# Refining an antibody against a nucleoside-diphosphate-sugar epimerases-like protein

The target was a nucleoside-diphosphate-sugar epimerases-like protein from Bacillota, possibly a single domain of it.

Target sequence: MLLIIGITGHSGRYFLQELIKNKYEENIRCIVRETSDTSMLDSSGLKIEKVVGDIREKKFIDRCMKGVDIVVHIVNIRYTLQIIKTSH

Starting antibody Fv, numbered sequentially along each chain: VH: QVQLQETGGGLVQPGASMKLSCKASGFTYDNSPMYWVRQRPGQGLEWVAWIIFADGKLDYNDKVKGRATITRDTSSNTAYLQMSSLTSEDTAVYYCARGARFREYWGQGTTVTVSS VL: DIVLTQTPLTLPVSPGQRATISCRASQSLSDDGPSILQWYQQKPGQPPKLLVYWVSILASGVPARFSGSGSGTDFTLTIHPVEPEDFATYFCQQLENGRITFGGGTKLEIK

Modelled complex:
Amino acid sequence: MLLIIGITGHSGRYFLQELIKNKYEENIRCIVRETSDTSMLDSSGLKIEKVVGDIREKKFIDRCMKGVDIVVHIVNIRYTLQIIKTSH
Amino acid sequence: QVQLQETGGGLVQPGASMKLSCKASGFTYDNSPMYWVRQRPGQGLEWVAWIIFADGKLDYNDKVKGRATITRDTSSNTAYLQMSSLTSEDTAVYYCARGARFREYWGQGTTVTVSS
Amino acid sequence: DIVLTQTPLTLPVSPGQRATISCRASQSLSDDGPSILQWYQQKPGQPPKLLVYWVSILASGVPARFSGSGSGTDFTLTIHPVEPEDFATYFCQQLENGRITFGGGTKLEIK
């Protein structure tokens, strides 16, 4: 499973577009804010699970990491990819 | 094979209510929106409402807000559109649509006629 | 809500020619990210069919003679070469902020 942090932010549209172009087939978990517009996620055709919460809360992040093989943390214009393989 | 089927259209009196159903079969993905689009005779397409099956998030076109209710039943893979206070402006073919894996599926539509 | 204005209303073309259909948005569909705009085909008595999404990505099963382009407020659908089965009405559609609007349509007619 792919976990994405920051998908609804400024640079997230570019990353989402690339996933769509490549017809990415694996399950995706996206962390979103409750107030975020998620229309682009909902209409993407990707296997997306949306999860609402605060990434600064350890309990929340620990729950989000269950079953996750790869983490992508999207920040501003400069993408910072954090790849974490988890043991299951 | 993915299919959508609208039901519940027909002739209704002005001021009455209607309830349309959209049953989905062959779907395996629940996080795509199910949405209603209508088309008045000889006119273009107009979005009515959408709902996300997974979380129940929804929105309405302002033209129907206050008299429309979109709901879903996840156990039967069915979405519903209920509208009240119908007028002749609500006469249209009502389509339901849903995306799945880089395709978009549409039903054949159900016709609602609000007679004078 | 964002208004989509399509031109022309009617486009007469002959099979084998190029057809170009324009869609103009009343405001930009993104600041500096990719625009999100769809194109649909509709034939009489049939539901709409998705052709293009995210400006330029073809939906599954759509022939390569269809292509989309554009950015900001100006978008185009190009059909080249036009085939007999392509005579239909075409709609653009946007979904910014979850607020879906369609263009008024362009009818592609045999010349």

All structures and binding effects were computed predictions, not measurements.

## Candidate 1

Predicted affinity for heavy-chain F102Y/light-chain L29F stayed about the same, and the starting design was kept. The tyrosine still lay against target I20 and K23, but traded phenylalanine's contacts with G45 and L46 for a hydrogen bond to the Y24 backbone, perhaps an even exchange. Light-chain L29 had only grazed target R13, and F29 made no lasting contact.

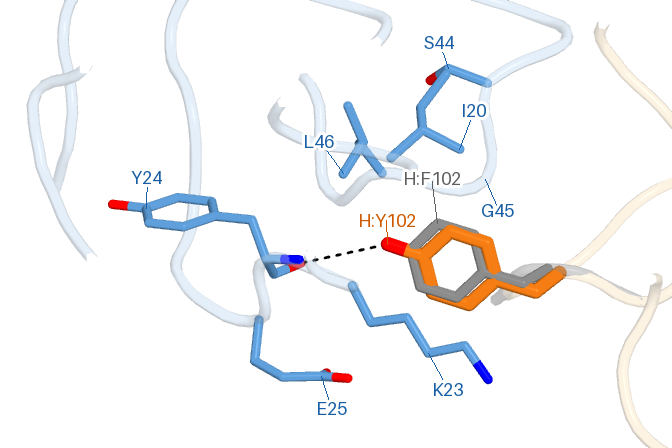
Heavy-chain F102Y near target I20, K23, Y24, G45 and L46, with the old side chain gray, the new one orange and target residues blue. Each close-up shows one of several predicted models, with close polar atoms joined by dashes; only those that persist from model to model count as bonds in the text.

## Candidate 2

With heavy-chain D55E and light-chain I36M/W54D/L95S, the target was predicted to be held far more weakly. The complex could not be modelled reliably, leaving only the old contacts as clues. Light-chain W54 had covered target L16, Q17, I20 and M40, a largely hydrophobic patch that probably suited a small, charged aspartate poorly. The other replacements could also have contributed, for instance by disturbing the salt bridge from heavy-chain D55 to target K50.

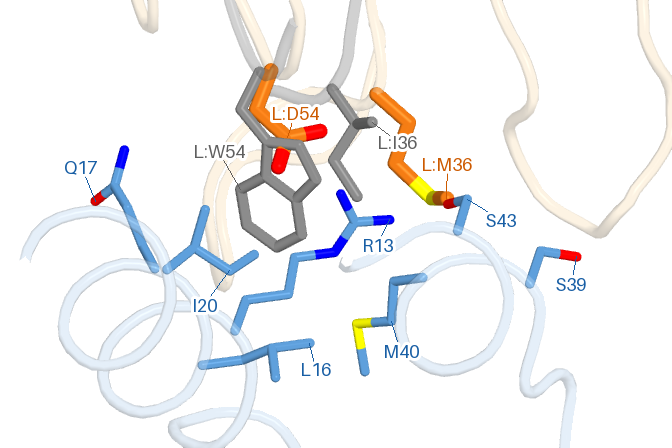
Light-chain I36M/W54D laid onto the earlier pose, near target R13, L16, Q17, I20 and M40.

## Candidate 3

Light-chain D31E performed about on par with the starting design in the predictions and was not adopted. Neither acidic side chain steadily touched the target. Hydrogen bonds from heavy-chain R101 to the target Y24 backbone and from light-chain D32 to target H10 disappeared, suggesting that neither was essential.

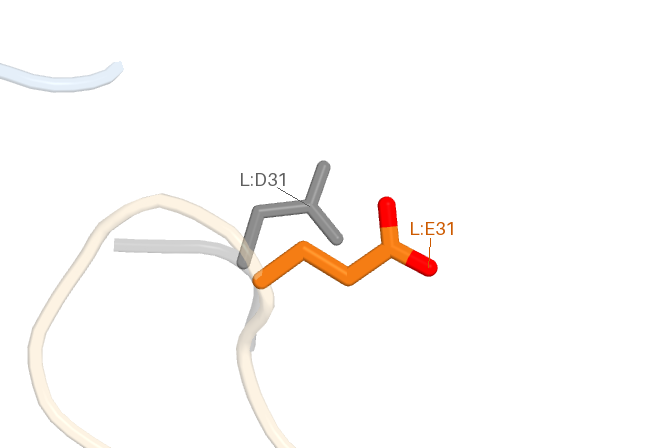
Light-chain D31E, with no target residue close enough to draw.

## Candidate 4

The modelled complex with light-chain D32E/P34R bound far less tightly than the starting design, and its geometry was uncertain. D32 had hydrogen-bonded to target H10, while P34 had nestled against target R13, Y14 and Q17. Exchanging a rigid proline for a long, positive side chain beside R13 may have loosened the loop and added repulsion, although this replacement was not tested alone.

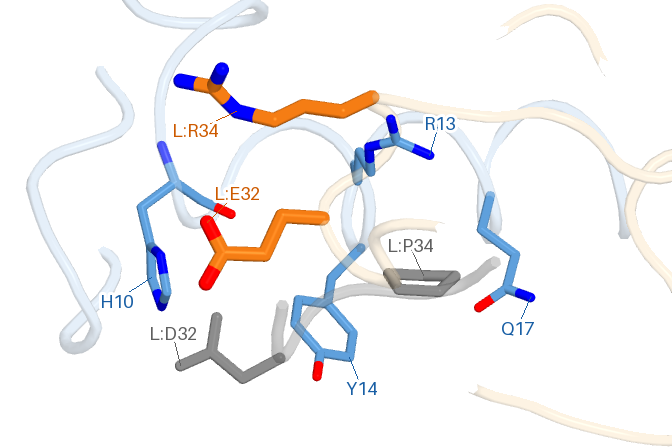
Light-chain D32E/P34R laid onto the earlier pose, near target H10, R13, Y14 and Q17.

## Candidate 5

For heavy-chain F102P with light-chain D32L/Y53V/G98L, predicted affinity went down. No dependable binding arrangement emerged. Heavy-chain F102 and light-chain Y53 had both rested on target I20, so removing their rings plausibly uncovered hydrophobic surface. The new leucines, at positions formerly near target H10, D37 and S39, may have shared the blame.

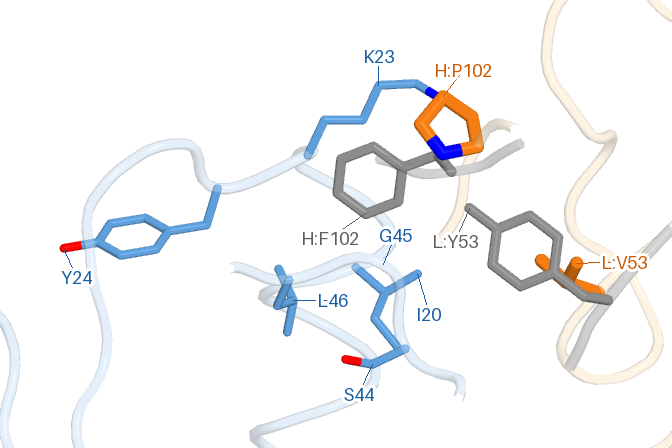
Heavy-chain F102P/light-chain Y53V laid onto the earlier pose, near target I20, K23, G45 and L46.

## Candidate 6

Adopting heavy-chain R101H and light-chain P34M/W54N/G98H was expected to weaken the hold on the target greatly. The antibody's placement was unclear. Heavy-chain R101 had hydrogen-bonded to the backbone of target Y24 and G45, which a shorter histidine might not reach. The light chain also lost the proline and tryptophan that had fitted against the target helix bearing R13 and Q17, so no single cause could be assigned.

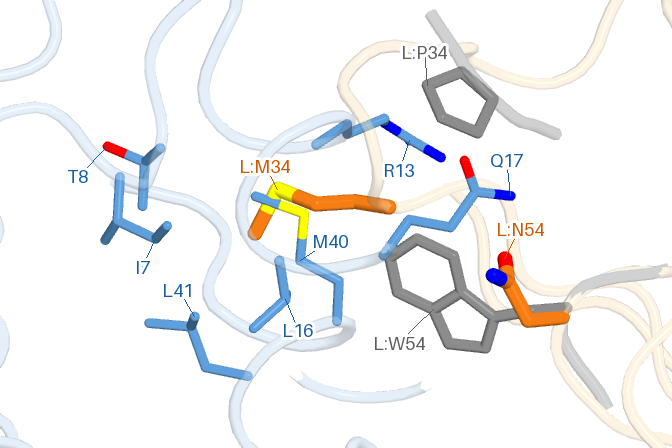
Light-chain P34M/W54N laid onto the earlier pose, near target R13, L16, Q17 and M40.

## Candidate 7

Against the target, heavy-chain I52S was computed to perform about as well as the starting design, which remained the best design so far. Isoleucine had leaned against target D42, whereas serine hydrogen-bonded to it. That polar pairing may have offset losses elsewhere, including the contact between light-chain I36 and target M40.

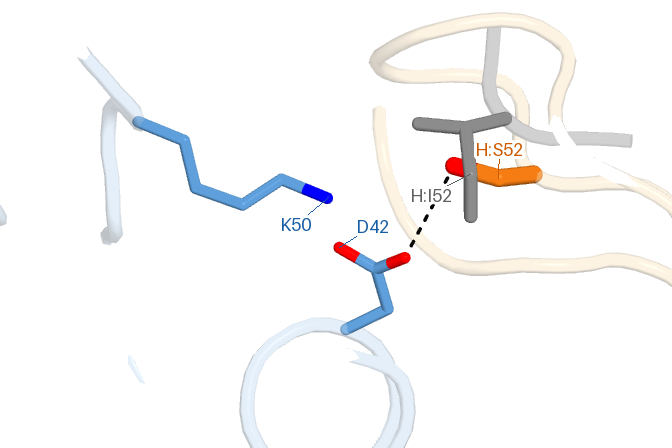
Heavy-chain I52S near target D42 and K50.

## Candidate 8

The complex with light-chain D32G/I36V was predicted to bind more tightly, making this the best design so far. Glycine kept a hydrogen bond to target H10, using its backbone. The smaller valine gave up target R13 but stayed against M40, which light-chain L95 now reached too. Trimming these side chains may have let the light chain settle closer, though their individual shares were unknown.

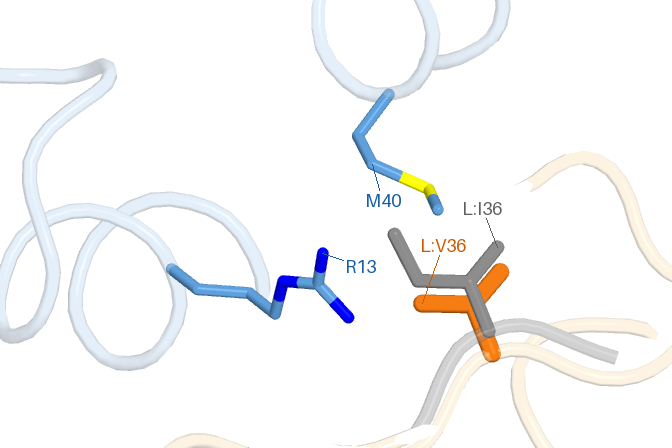
Light-chain I36V near target R13 and M40.

## Candidate 9

Predicted affinity for light-chain N97K went up, and the replacement was carried forward. The backbone hydrogen bond to target D37 persisted, and lysine additionally lay against that residue. A longer, positive side chain beside an aspartate probably offered both contact area and favorable charge, although no salt bridge appeared.

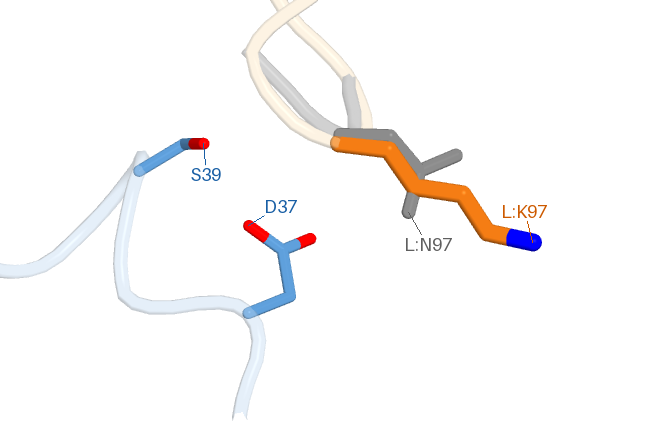
Light-chain N97K near target D37 and S39.

## Candidate 10

With light-chain S35A, the target was predicted to be held more weakly, so serine stayed. Neither residue made sustained contact with the target, pointing to an indirect effect, perhaps on loop shape. Light-chain E96 lost its salt bridge to target R13, and light-chain L95 and E96 both left target M40. New contacts, including a hydrogen bond from light-chain S30 to target R13, apparently did not compensate.

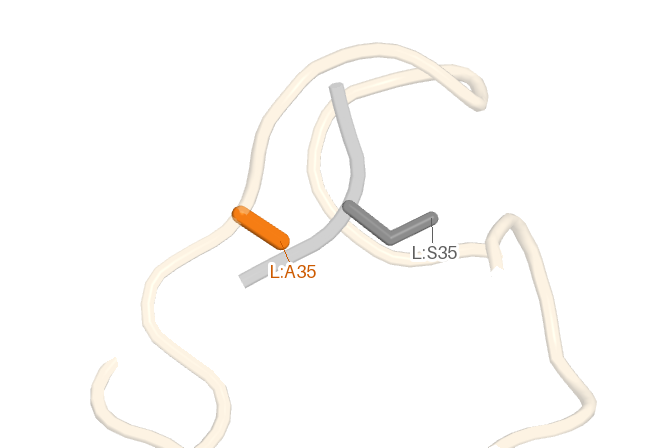
Light-chain S35A, with no target residue close enough to draw.

## Candidate 11

Light-chain D31E/K97N performed worse than the best design so far in the predictions and was dropped. Asparagine retained the backbone hydrogen bond to target D37 but lost lysine's packing, while position 31 only brushed target H10 either way. Heavy-chain Y29 gained contacts along target L46 to I48 without rescuing the candidate. Because D31E alone had been roughly neutral and N97K had helped, the reversal at 97 was the likelier cause.

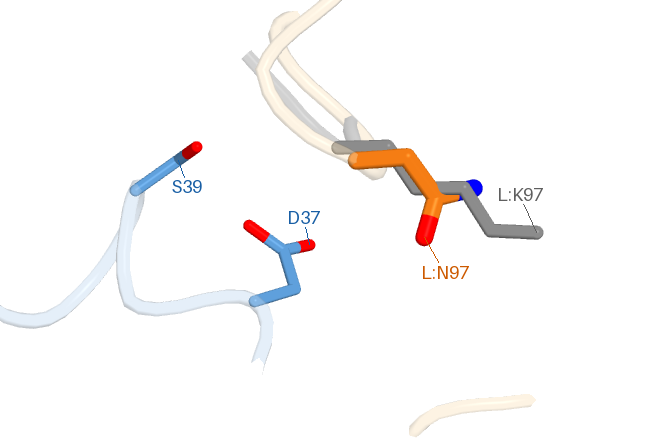
Light-chain K97N near target D37 and S39.

## Candidate 12

The modelled complex with heavy-chain R101Y and light-chain L29V/S30N/P34S bound far less tightly than the best design so far, and its contacts could not be trusted. Heavy-chain R101 had by then formed a salt bridge with target E25, which tyrosine could not reproduce. Light-chain L29 and P34 had held target R13 through backbone hydrogen bonds, so disturbance of that loop was another plausible cause.

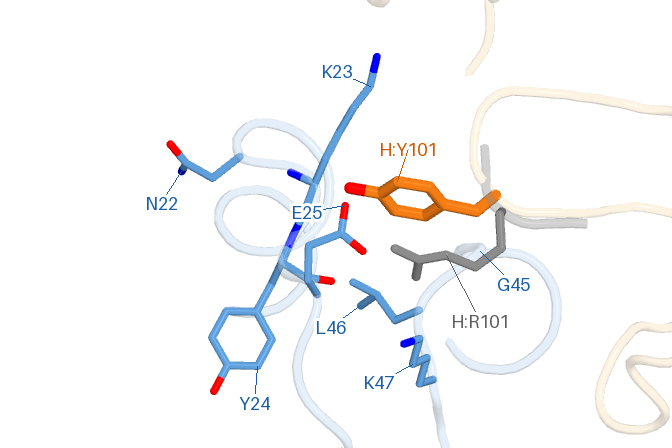
Heavy-chain R101Y laid onto the earlier pose, near target Y24, E25, G45 and K47.

## Candidate 13

For heavy-chain M34I/G99K/R101K with light-chain D31E, predicted affinity rose, and all four replacements were kept. The contacts did not readily explain why. In the heavy chain, I34 had no stable target contact, K99 skimmed target S43, and K101 surrendered arginine's salt bridge to target E25 and merely grazed G45. Light-chain E31 remained peripheral. Neighboring G32 gained a backbone hydrogen bond to target R13, hinting at a shift in fit that no single replacement could claim.

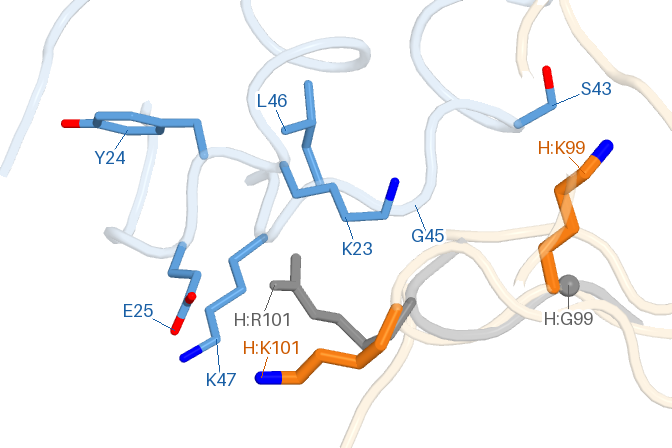
Heavy-chain G99K/R101K near target E25, S43, G45 and K47.

## Candidate 14

Adopting light-chain G32D/L95S was expected to loosen the hold on the target, and the pair was set aside. Aspartate touched target R13 without glycine's backbone hydrogen bond and brought negative charge near target D37. Serine scarcely reached target S39 and M40, which leucine had covered, and heavy-chain D55 lost its salt bridge to target K50. Repulsion and poorer packing could both have contributed.

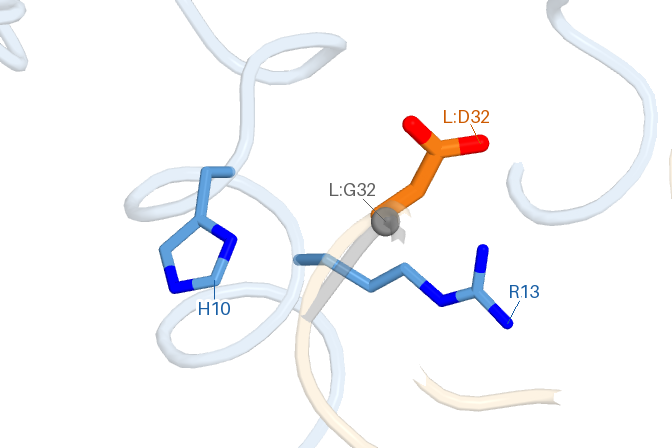
Light-chain G32D near target H10 and R13.

## Candidate 15

Light-chain P34I was computed to perform far worse than the best design so far. Isoleucine preserved the backbone hydrogen bond to target R13 and the contact with Q17, but lost Y14. Light-chain W54 also parted from target R13, and light-chain L95 and E96 from target M40. This lone replacement suggested that hydrophobicity was not enough: proline's ring probably shaped the loop and helped position the surrounding interface.

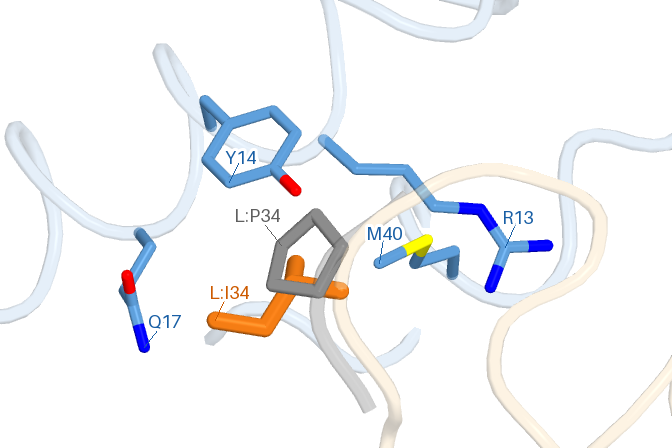
Light-chain P34I near target R13, Y14, Q17 and M40.

## Candidate 16

The complex with heavy-chain N31W/K99Y was predicted to bind far less tightly than the best design so far. Both positions had been marginal contacts; now tryptophan lay along target I48, E49 and K50, and tyrosine along target S43, S44 and G45. However, heavy-chain I52 left target D42, heavy-chain D55 lost its salt bridge to target K50, and light-chain V36 left target M40. The bulky rings seemingly displaced more valuable interactions than they added.

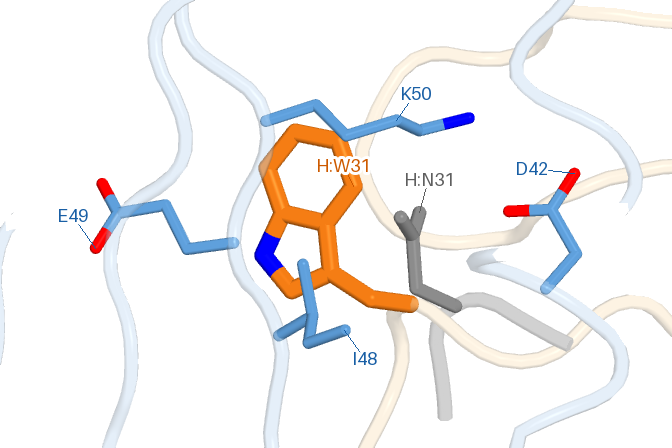
Heavy-chain N31W near target D42, I48, E49 and K50.

## Candidate 17

Predicted affinity for heavy-chain I52W/light-chain G32H fell sharply, and neither replacement was kept. Tryptophan reached target K50 as well as D42, but histidine lost glycine's backbone hydrogen bond to target R13. Despite new hydrogen bonds to target S39 and S43, light-chain V36, L95 and E96 all lost their packing against target M40. Either larger residue might have shifted the antibody off that methionine.

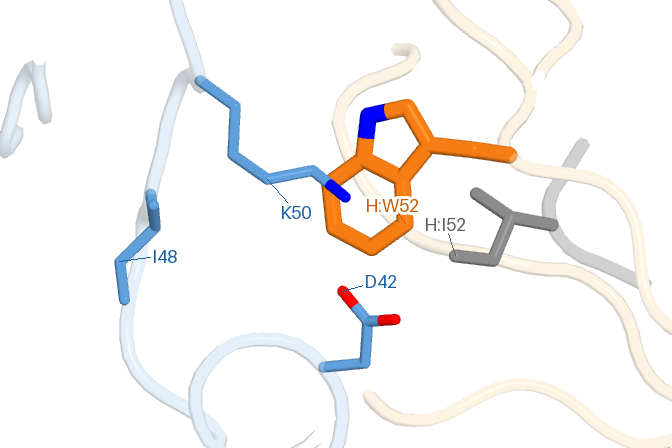
Heavy-chain I52W near target D42, I48 and K50.

## The final design

Candidate 13 was the overall best, carrying heavy-chain M34I/G99K/R101K and light-chain D31E/D32G/I36V/N97K. Its interface was modelled with confidence, and its predicted binding was far better than the starting design's.

Final sequence: VH: QVQLQETGGGLVQPGASMKLSCKASGFTYDNSPIYWVRQRPGQGLEWVAWIIFADGKLDYNDKVKGRATITRDTSSNTAYLQMSSLTSEDTAVYYCARKAKFREYWGQGTTVTVSS VL: DIVLTQTPLTLPVSPGQRATISCRASQSLSEGGPSVLQWYQQKPGQPPKLLVYWVSILASGVPARFSGSGSGTDFTLTIHPVEPEDFATYFCQQLEKGRITFGGGTKLEIK

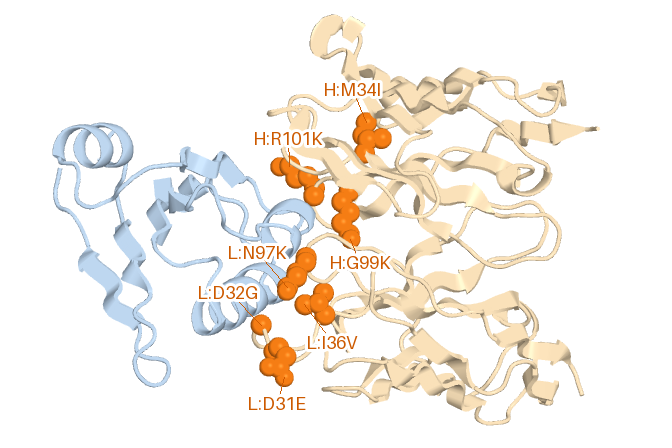
The final complex, with the target pale blue, the antibody pale orange and side chains that differ from the start as orange spheres.

## What this target wanted from a binder

The predictions favored aromatic cover around target I20, supplied by light-chain Y53 and W54 and heavy-chain F102, where tyrosine also seemed tolerable. Around target R13, they favored light-chain proline at 34, glycine at 32 and a salt-bridging glutamate at 96. Target M40 was best surrounded by light-chain V36, W54, L95 and E96. Complementary charges completed the interface: light-chain K97 beside target D37, and heavy-chain D55 against target K50. Of these preferences, P34 and K97 had the clearest support, having been tested by single replacements.

The predictions disfavored replacing light-chain P34 or its neighbor S35, even though the serine made no steady contact itself. They also went against combinations that stripped the aromatic rings, returned an acid to light-chain 32, or placed bulky rings at heavy-chain 31, 52 or 99. Extra contacts brought no predicted gain when they came at the cost of packing around target M40.